# Designing a minibinder against acyl-CoA thioester hydrolase

Target, acyl-CoA thioester hydrolase: MTGSMTEEFGVQGEWTLAKRHTIRWAECDLYGHVNHAAYLIMFEDMRIEHWASLGQVLRADAPGPVVAKLEARYVRAIGFQEEVLLTLRCPSLRRTSYVHDYAVWKNGLVFECQALLVCVKDGVSTPIPDEARRLMVERDGARQA

Starting binder, 80 residues: DSEPITIEIILEEDGEPGRVVLVIDDFGNLRLESAGADVTVDGQTVDIRFGTRRVRVSWDADAATVIIENLNYSDDDDDN

Predicted complex (target, then binder):
């Protein structure tokens, strides 16, 4: 994320991933504002991108993240065709779970969400793979809770 | 003066879908619709049951905050 993106969108804090996103008609309700559920969907691709960047794959026979908890705060409404910045970071982890912070920016904070992700294989929580754990700590700065 | 919060929860077990839609206004009032799922409302908390799936939604309208928990995979399952 560049300093110009920080200024352009009013970003606060440090983030691992950032993606420009233009609000689509399908993401809005009848009043022309972003549907609240749509915010959560916007981060699906980034969540998958983050997992892949940790050297992992999404396959039925491999460990993968399941969202166990979301805490979302809706700060300000935005509408169709507005360009926003989506940001993701991984601030902490435990043995089988880790945390994502998600945020949407347009002239400051629009939406924020903390997600608890549990690593699951065959329907059962399993330790975060060693390579992913190492990268979360060394690359993303995640603190072990 | 603000838009209601709409949350759609889709659950699946053994190829069968369950669906719950929650609409929460700016005063914290809830309107919900469900198909296939059992729903219990207690204050500003909703417990959703569909087969073995357990989901809890809670909200604080003054803080514009929603919490969604998949109770099958809680923090209590982490390591220890």
């Amino acid at each position: 994320m560049t300093g110009s993106m920080t200024e352009e969108f009013g970003v606060q804090g440090e983030w691992t991933l950032a993606k420009r996103h233009t609000i689509r008609w399908a993401e809005c309700d009848l009043y022309g504002h972003v549907n609240h559920a749509a915010y959560l969907i916007m981060f699906e691709d980034m969540r998958i991108e983050h997992w892949a960047s940790l050297g992992q794959v999404l396959r039925a026979d491999a460990p993968g993240p399941v969202v166990a908890k979301l805490e979302a705060r809706y700060v300000r409404a935005i509408g169709f065709q507005e360009e926003v910045l989506l940001t993701l970071r991984c601030p902490s982890l435990r043995r089988t779970s880790y945390v994502h912070d998600y945020a949407v920016w347009k002239n400051g904070l629009v939406f924020e969400c903390q997600a608890l992700l549990v690593c699951v294989k065959d329907g059962v929580s399993t330790p975060i793979p060693d390579e992913a754990r190492r990268l979360m700590v060394e690359r993303d700065g995640a603190r072990q809770a | 003066d603000s838009e209601p919060i709409t949350i759609e929860i889709i659950l699946e077990e053994d190829g069968e879908p369950g669906r719950v839609v929650l609409v929460i206004d700016d005063f914290g009032n809830l309107r919900l619709e469900s198909a296939g799922a059992d729903v219990t409302v207690d204050g500003q908390t909703v417990d959703i049951r569909f087969g073995t799936r357990r989901v809890r939604v809670s909200w604080d309208a003054d803080a514009a905050t929603v919490i969604i928990e998949n109770l099958n995979y809680s923090d209590d399952d982490d390591d220890n």

The site centres on a target strand running from V66 to Y74. Binder residues 64 to 70 pair with it through backbone hydrogen bonds. The binder's N-terminal segment lies against target Y31, H33, H36 and A37, while its acidic tail reaches target R94.

Nothing here is measured in a laboratory: every structure and outcome is a computed prediction. Each variant is made from the current lead, the best design so far, and compared with it.

## 1. Positions 64, 67 and 70

Swapping A to R at position 64, I to V at 67 and N to Y at 70 is predicted to make the binder superior to the starting design. Binder Y70 extends the old contact with target A68 to V67 and L70, while binder R64 adds a hydrogen bond to the backbone of target Y74. Binder V67 keeps its predecessor's contacts. An aromatic ring plausibly suits this nonpolar patch, though no swap is isolated. All three carry forward.

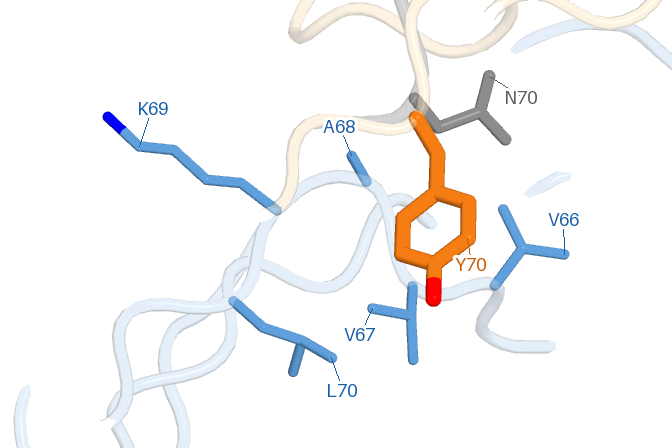
N to Y at position 70 beside target V67, A68 and L70, with the old side chain gray, the new one orange and target residues blue. In every panel, a dashed line is a polar contact in that particular model; the discussion ignores those that don't recur across predictions.

## 2. Position 73

In the model, Y to F at position 73 seems to leave affinity intact. The ring still rests on target V66 and A68 and now touches V120, suggesting that the hydroxyl is dispensable. The current lead keeps its tyrosine.

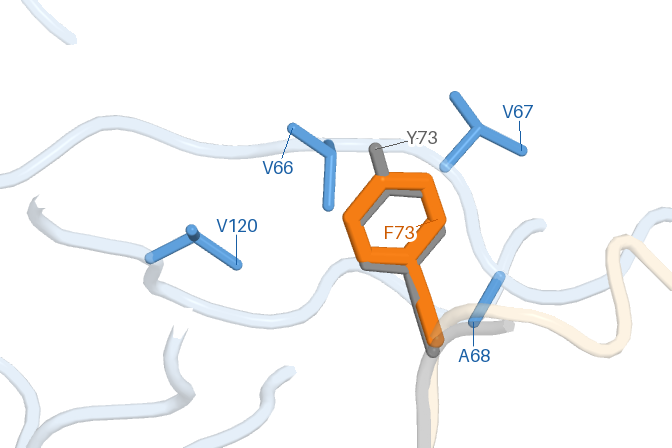
Y to F at position 73, near target V66, A68 and V120.

## 3. Positions 18, 24 and 64

Swapping G to A at position 18, I to V at 24 and R to Y at 64 is predicted to be neutral for affinity. Neither 18 nor 24 makes lasting contact with the target. Binder Y64 trades arginine's extra hydrogen bond for packing against target Y74, preserving the strand pairing. The current lead stands.

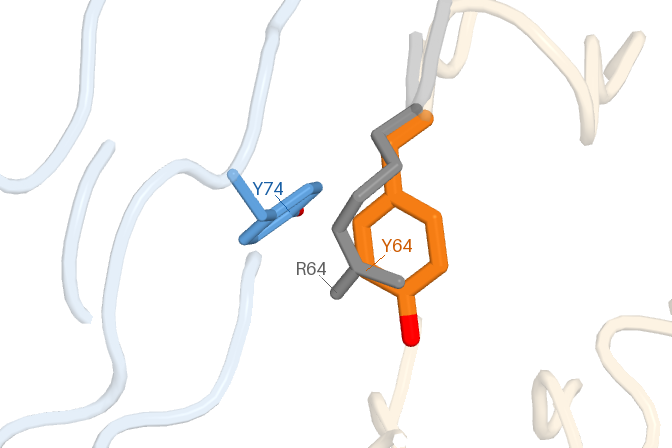
R to Y at position 64, beside target Y74.

## 4. Positions 64, 66 and 70

Following R to K at position 64, V to I at 66 and Y to N at 70, the modelled complex is less stable. Binder N70 no longer reaches target V67 or L70, and binder K64 lacks the extra bond to target Y74. Binder I66 keeps valine's contacts. Losing the ring is a plausible cause, but the effects cannot be separated. The swaps are dropped.

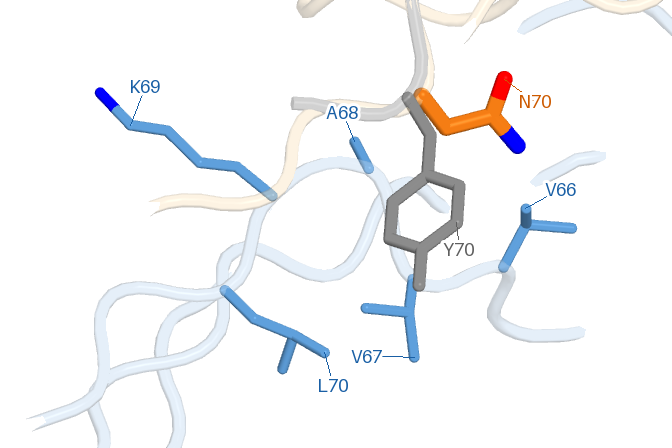
Y to N at position 70, alongside target V67, A68 and L70.

## 5. Positions 64, 69 and 75

The computed outcome of R to K at position 64, E to R at 69 and D to N at 75 is essentially unchanged stability. Binder K64 again loses the extra bond, and binder R69 places a positive charge near target K69. Binder N75 gives up a salt bridge to target R94 and a hydrogen bond to S97, instead bonding to T96 and touching V118. These new contacts may offset the losses. The current lead stays.

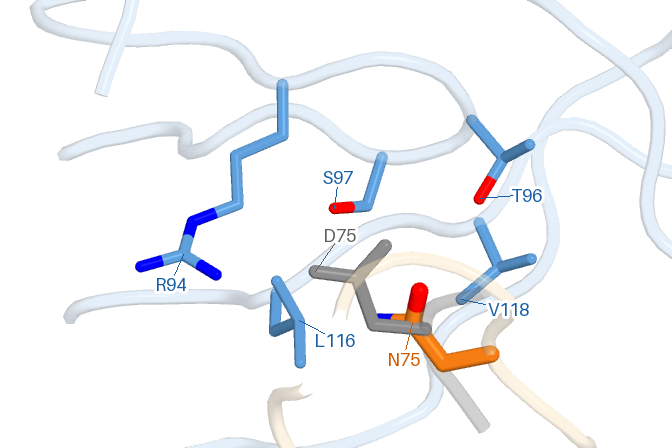
D to N at position 75, among target R94, T96, S97 and V118.

## 6. Position 69

As a result of E to D at position 69, predicted affinity is neither gained nor lost. The shorter acid still lies against target K69. With arginine also tolerated in variant 5, this position appears undemanding. Glutamate remains.

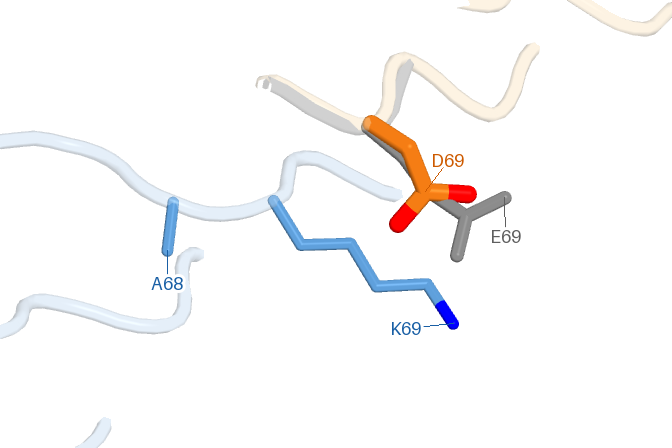
E to D at position 69, next to target A68 and K69.

## 7. Positions 4, 6 and 67

Swapping P to I at position 4, T to H at 6 and V to D at 67 is expected to make the binder inferior to the current lead. Binder D67 loses contact with target K69 and sits near the like charge of target E71. Binder H6 touches target N35 but forfeits threonine's hydrogen bond to target D29, while binder I4 still meets target Y31. Repulsion and the missing bond may both contribute. None is kept.

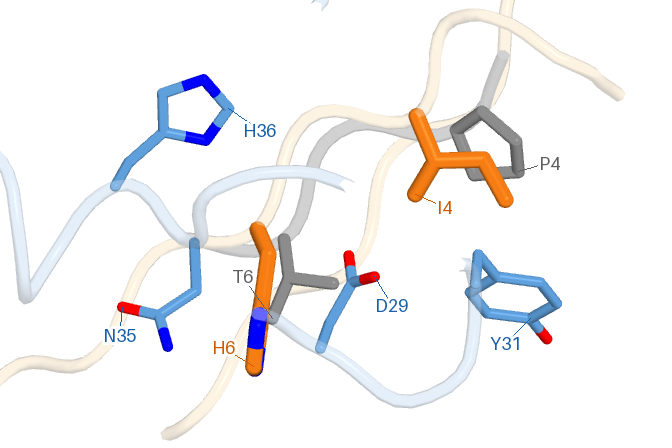
T to H at position 6 and P to I at 4, with target D29, Y31, N35 and H36.

## 8. Positions 4, 63 and 78

Swapping P to V at position 4, A to G at 63 and D to N at 78 seems to leave computed affinity intact. Valine takes over proline's contact with target Y31. Binder positions 63 and 78 only graze the target in the current lead, so there is probably little to lose. That lead is retained.

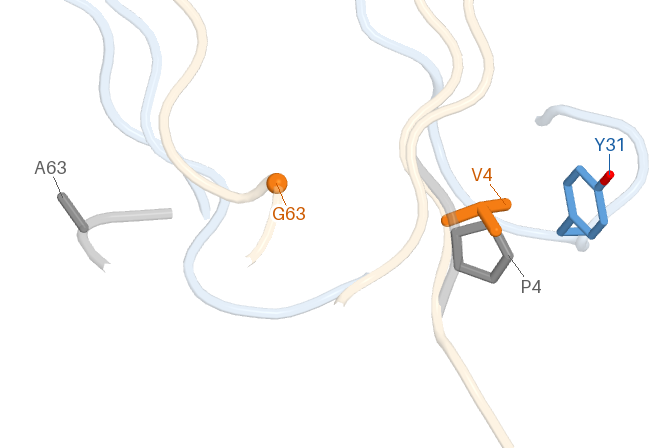
P to V at position 4 and A to G at 63, with target Y31.

## 9. Positions 3, 67 and 70

Swapping E to R at position 3, V to T at 67 and Y to N at 70 reduces predicted affinity. Binder R3 gains a salt bridge to target D29 and hydrogen bonds to H33 and the V34 backbone. However, binder T67 loses target E71, and binder N70 again loses target V67 and L70. The lost packing may outweigh the polar gains. The variant is set aside.

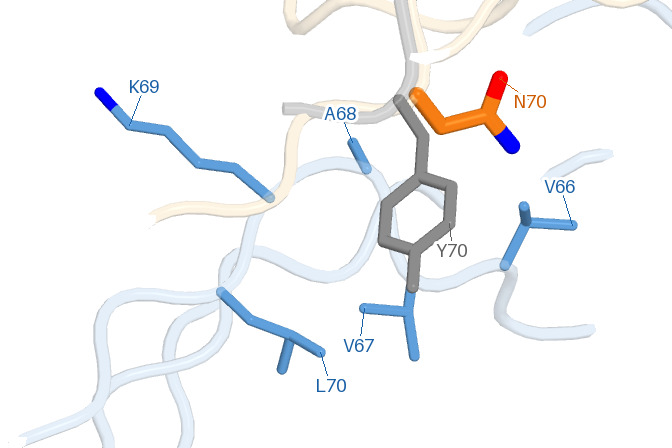
Y to N at position 70, facing target V67, A68 and L70.

## 10. Positions 63, 70 and 75

Following A to D at position 63, Y to L at 70 and D to W at 75, the predicted complex is far less stable. Binder L70 keeps only its backbone bond to target A68. Binder W75 abandons target R94 and S97 for V66, A68, V118 and V120, perhaps crowding binder Y73, which loses its contact with A68. Binder D63 remains peripheral. The current lead is unchanged.

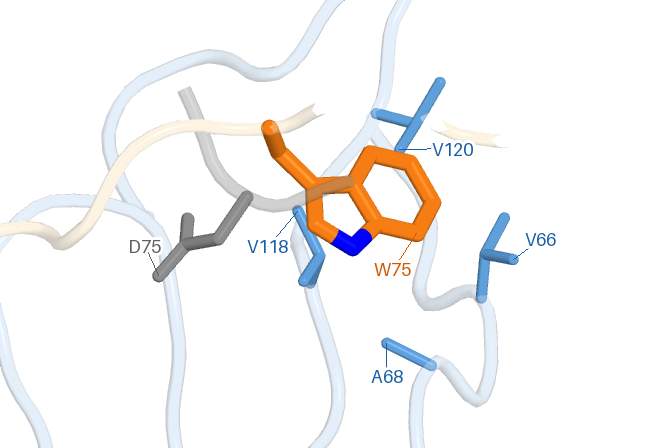
D to W at position 75 near target V66, A68, V118 and V120, with the old binder overlaid on the new pose.

## 11. Positions 3, 8 and 62

Taken together, E to R at position 3, E to P at 8 and D to A at 62 stabilize the modelled complex. Binder R3 adds a hydrogen bond to target H33, and binder P8 settles against target A37, which glutamate only brushed. Position 62 stays clear of the target. Proline's nonpolar ring may suit the small alanine, but the credit cannot be divided. All three enter the current lead.

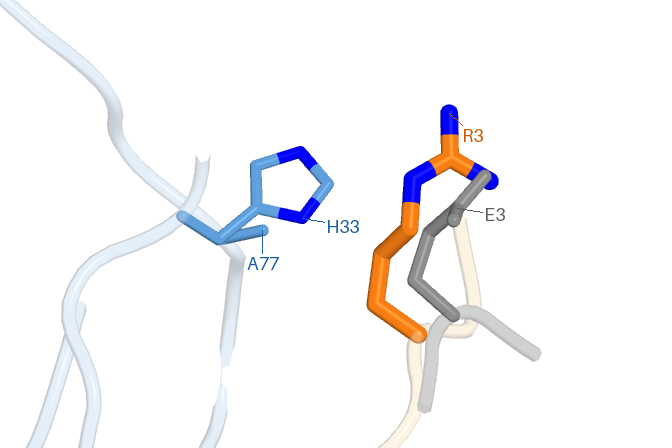
E to R at position 3, near target H33 and A77.

## 12. Positions 5, 64 and 76

As a result of I to K at position 5, R to E at 64 and D to H at 76, predicted affinity is lost relative to the current lead. Binder K5 still touches target Y74, but brings charge to a formerly nonpolar contact. Binder E64 retains only its backbone pairing with that tyrosine, and binder H76 leaves target T96. Poorer packing around target Y74 is one possible explanation. The swaps are discarded.

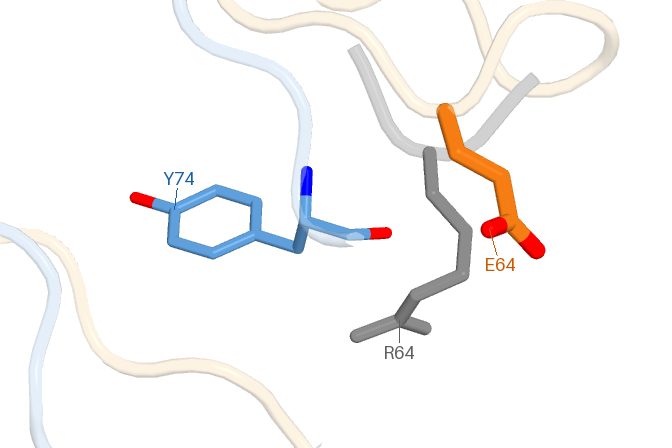
R to E at position 64, beside target Y74.

## 13. Position 64

For predicted binding, R to N at position 64 puts the binder on par with the current lead. Asparagine preserves the backbone pairing and packing with target Y74 but loses the extra hydrogen bond. Binder T6 also loses its bonds to target D29 and H36, so none of these lost bonds appears essential. Arginine stays.

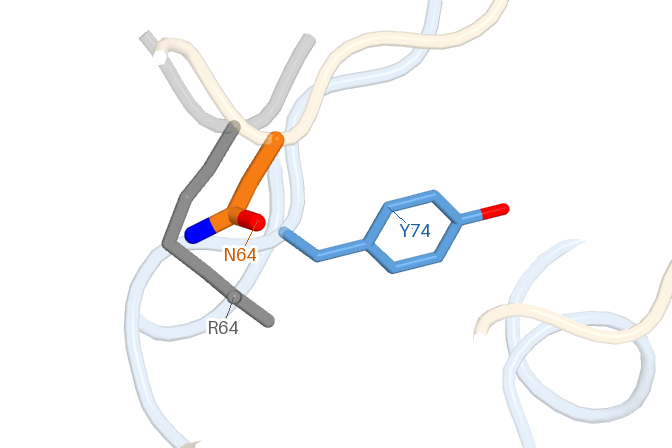
R to N at position 64, beside target Y74.

## 14. Positions 7, 64 and 70

Swapping I to L at position 7, R to Y at 64 and Y to V at 70 seems to diminish modelled affinity. Binder L7 shifts from target H36 to A37, and binder V70 cannot reach target V67. Binder Y64 still packs against target Y74 and was tolerated in variant 3, making the other swaps likelier causes. The current lead holds.

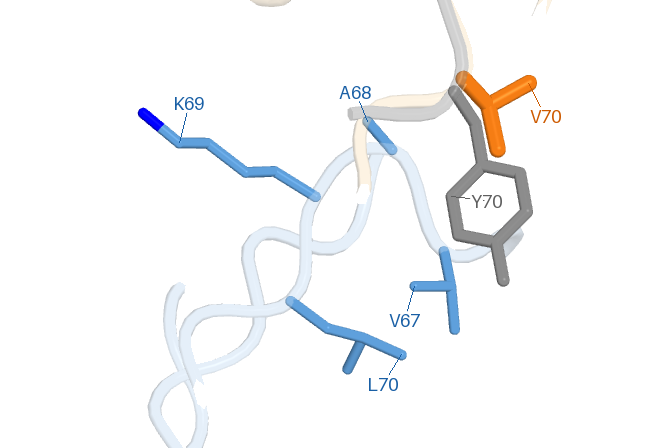
Y to V at position 70, near target V67 and A68.

## 15. Positions 3, 70 and 73

Swapping R to P at position 3, Y to F at 70 and Y to L at 73 lowers computed affinity. Binder P3 touches target H33 and A77 but loses the hydrogen bond to H33. Binder F70 and L73 keep their predecessors' partners, so the contacts explain little of the decline. Even a ring at 70 evidently does not guarantee the lead's predicted affinity. Nothing carries forward.

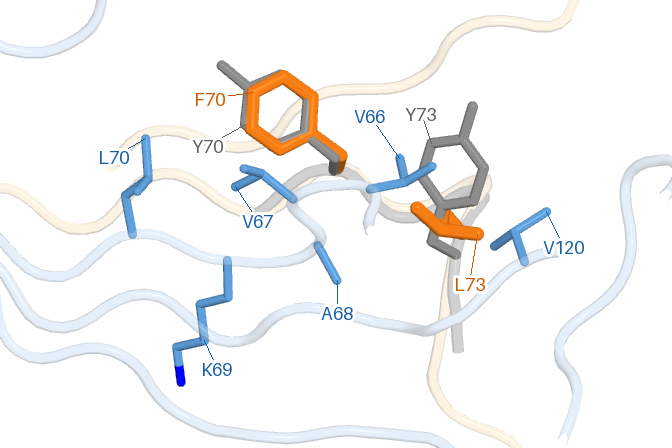
Y to F at position 70 and Y to L at 73, with target V66, V67 and A68.

## 16. Position 76

Following D to E at position 76, the predicted complex is more stable. The longer acid itself loses contact with target T96. However, binder D75 now packs against target R94, and binder D78 gains a salt bridge and a hydrogen bond to target R95. The benefit may therefore come from repositioning the tail. Histidine also left T96 in variant 12, so detachment alone does not ensure a gain. E76 joins the current lead.

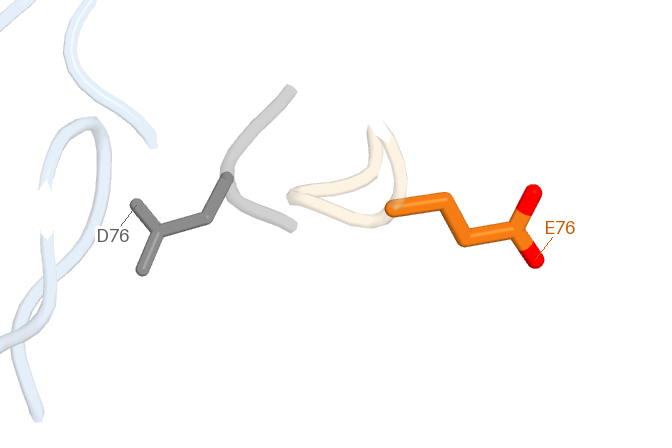
D to E at position 76, with the old binder overlaid on the new pose and no target residue close enough to draw.

## 17. Positions 5, 64 and 73

Together, I to A at position 5, R to L at 64 and Y to W at 73 greatly destabilize the modelled complex. Binder A5 loses target Y74, and binder L64 keeps only its backbone bond to that residue. Binder W73 retains its nonpolar partners and adds target G123. As in variant 12, disturbed packing around target Y74 may be responsible, although tryptophan's bulk cannot be excluded. The swaps are not adopted.

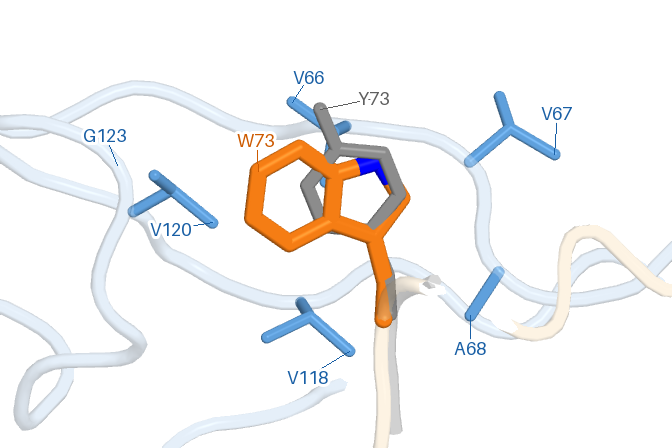
Y to W at position 73, with target V66, A68, V120 and G123.

## The resulting design

The best design is variant 16, which also carries the swaps from variants 1 and 11. It is predicted to bind far better than the starting design, with a confidently modelled interface.

Final binder: DSRPITIPIILEEDGEPGRVVLVIDDFGNLRLESAGADVTVDGQTVDIRFGTRRVRVSWDAAARTVVIEYLNYSDEDDDN

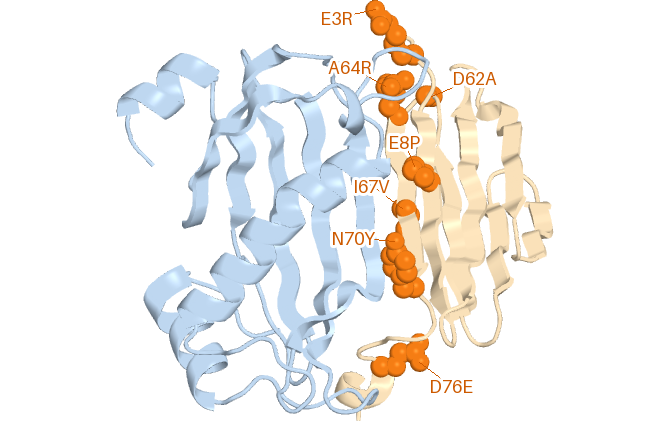
The final complex, with the target pale blue, the binder pale orange and side chains that differ from the start shown as orange spheres.

## What this target wants from a binder

The predictions favor a paired strand, with binder positions 64, 66, 68 and 70 bonding to the backbones of target Y74, A72, L70 and A68. They favor tyrosine at binder position 70, over target V67 and A68: every variant replacing it fares worse, although always with other swaps. At 73, tyrosine or phenylalanine suits the nonpolar patch around target V66.

Target Y74 appears to want side-chain packing from binder I5 and position 64, where arginine, asparagine and tyrosine all serve. Binder R3 and P8, favored as part of a group, meet target H33 and A37. An acidic tail complements target R94 and R95 through binder D75, D78 and D79, with glutamate preferred over aspartate at 76. Binder positions 4 and 69 appear tolerant.

More tentatively, since these swaps come in groups, the predictions argue against shrinking or charging binder position 5, placing an acid at 67 beside target E71, and putting tryptophan at 73 or 75.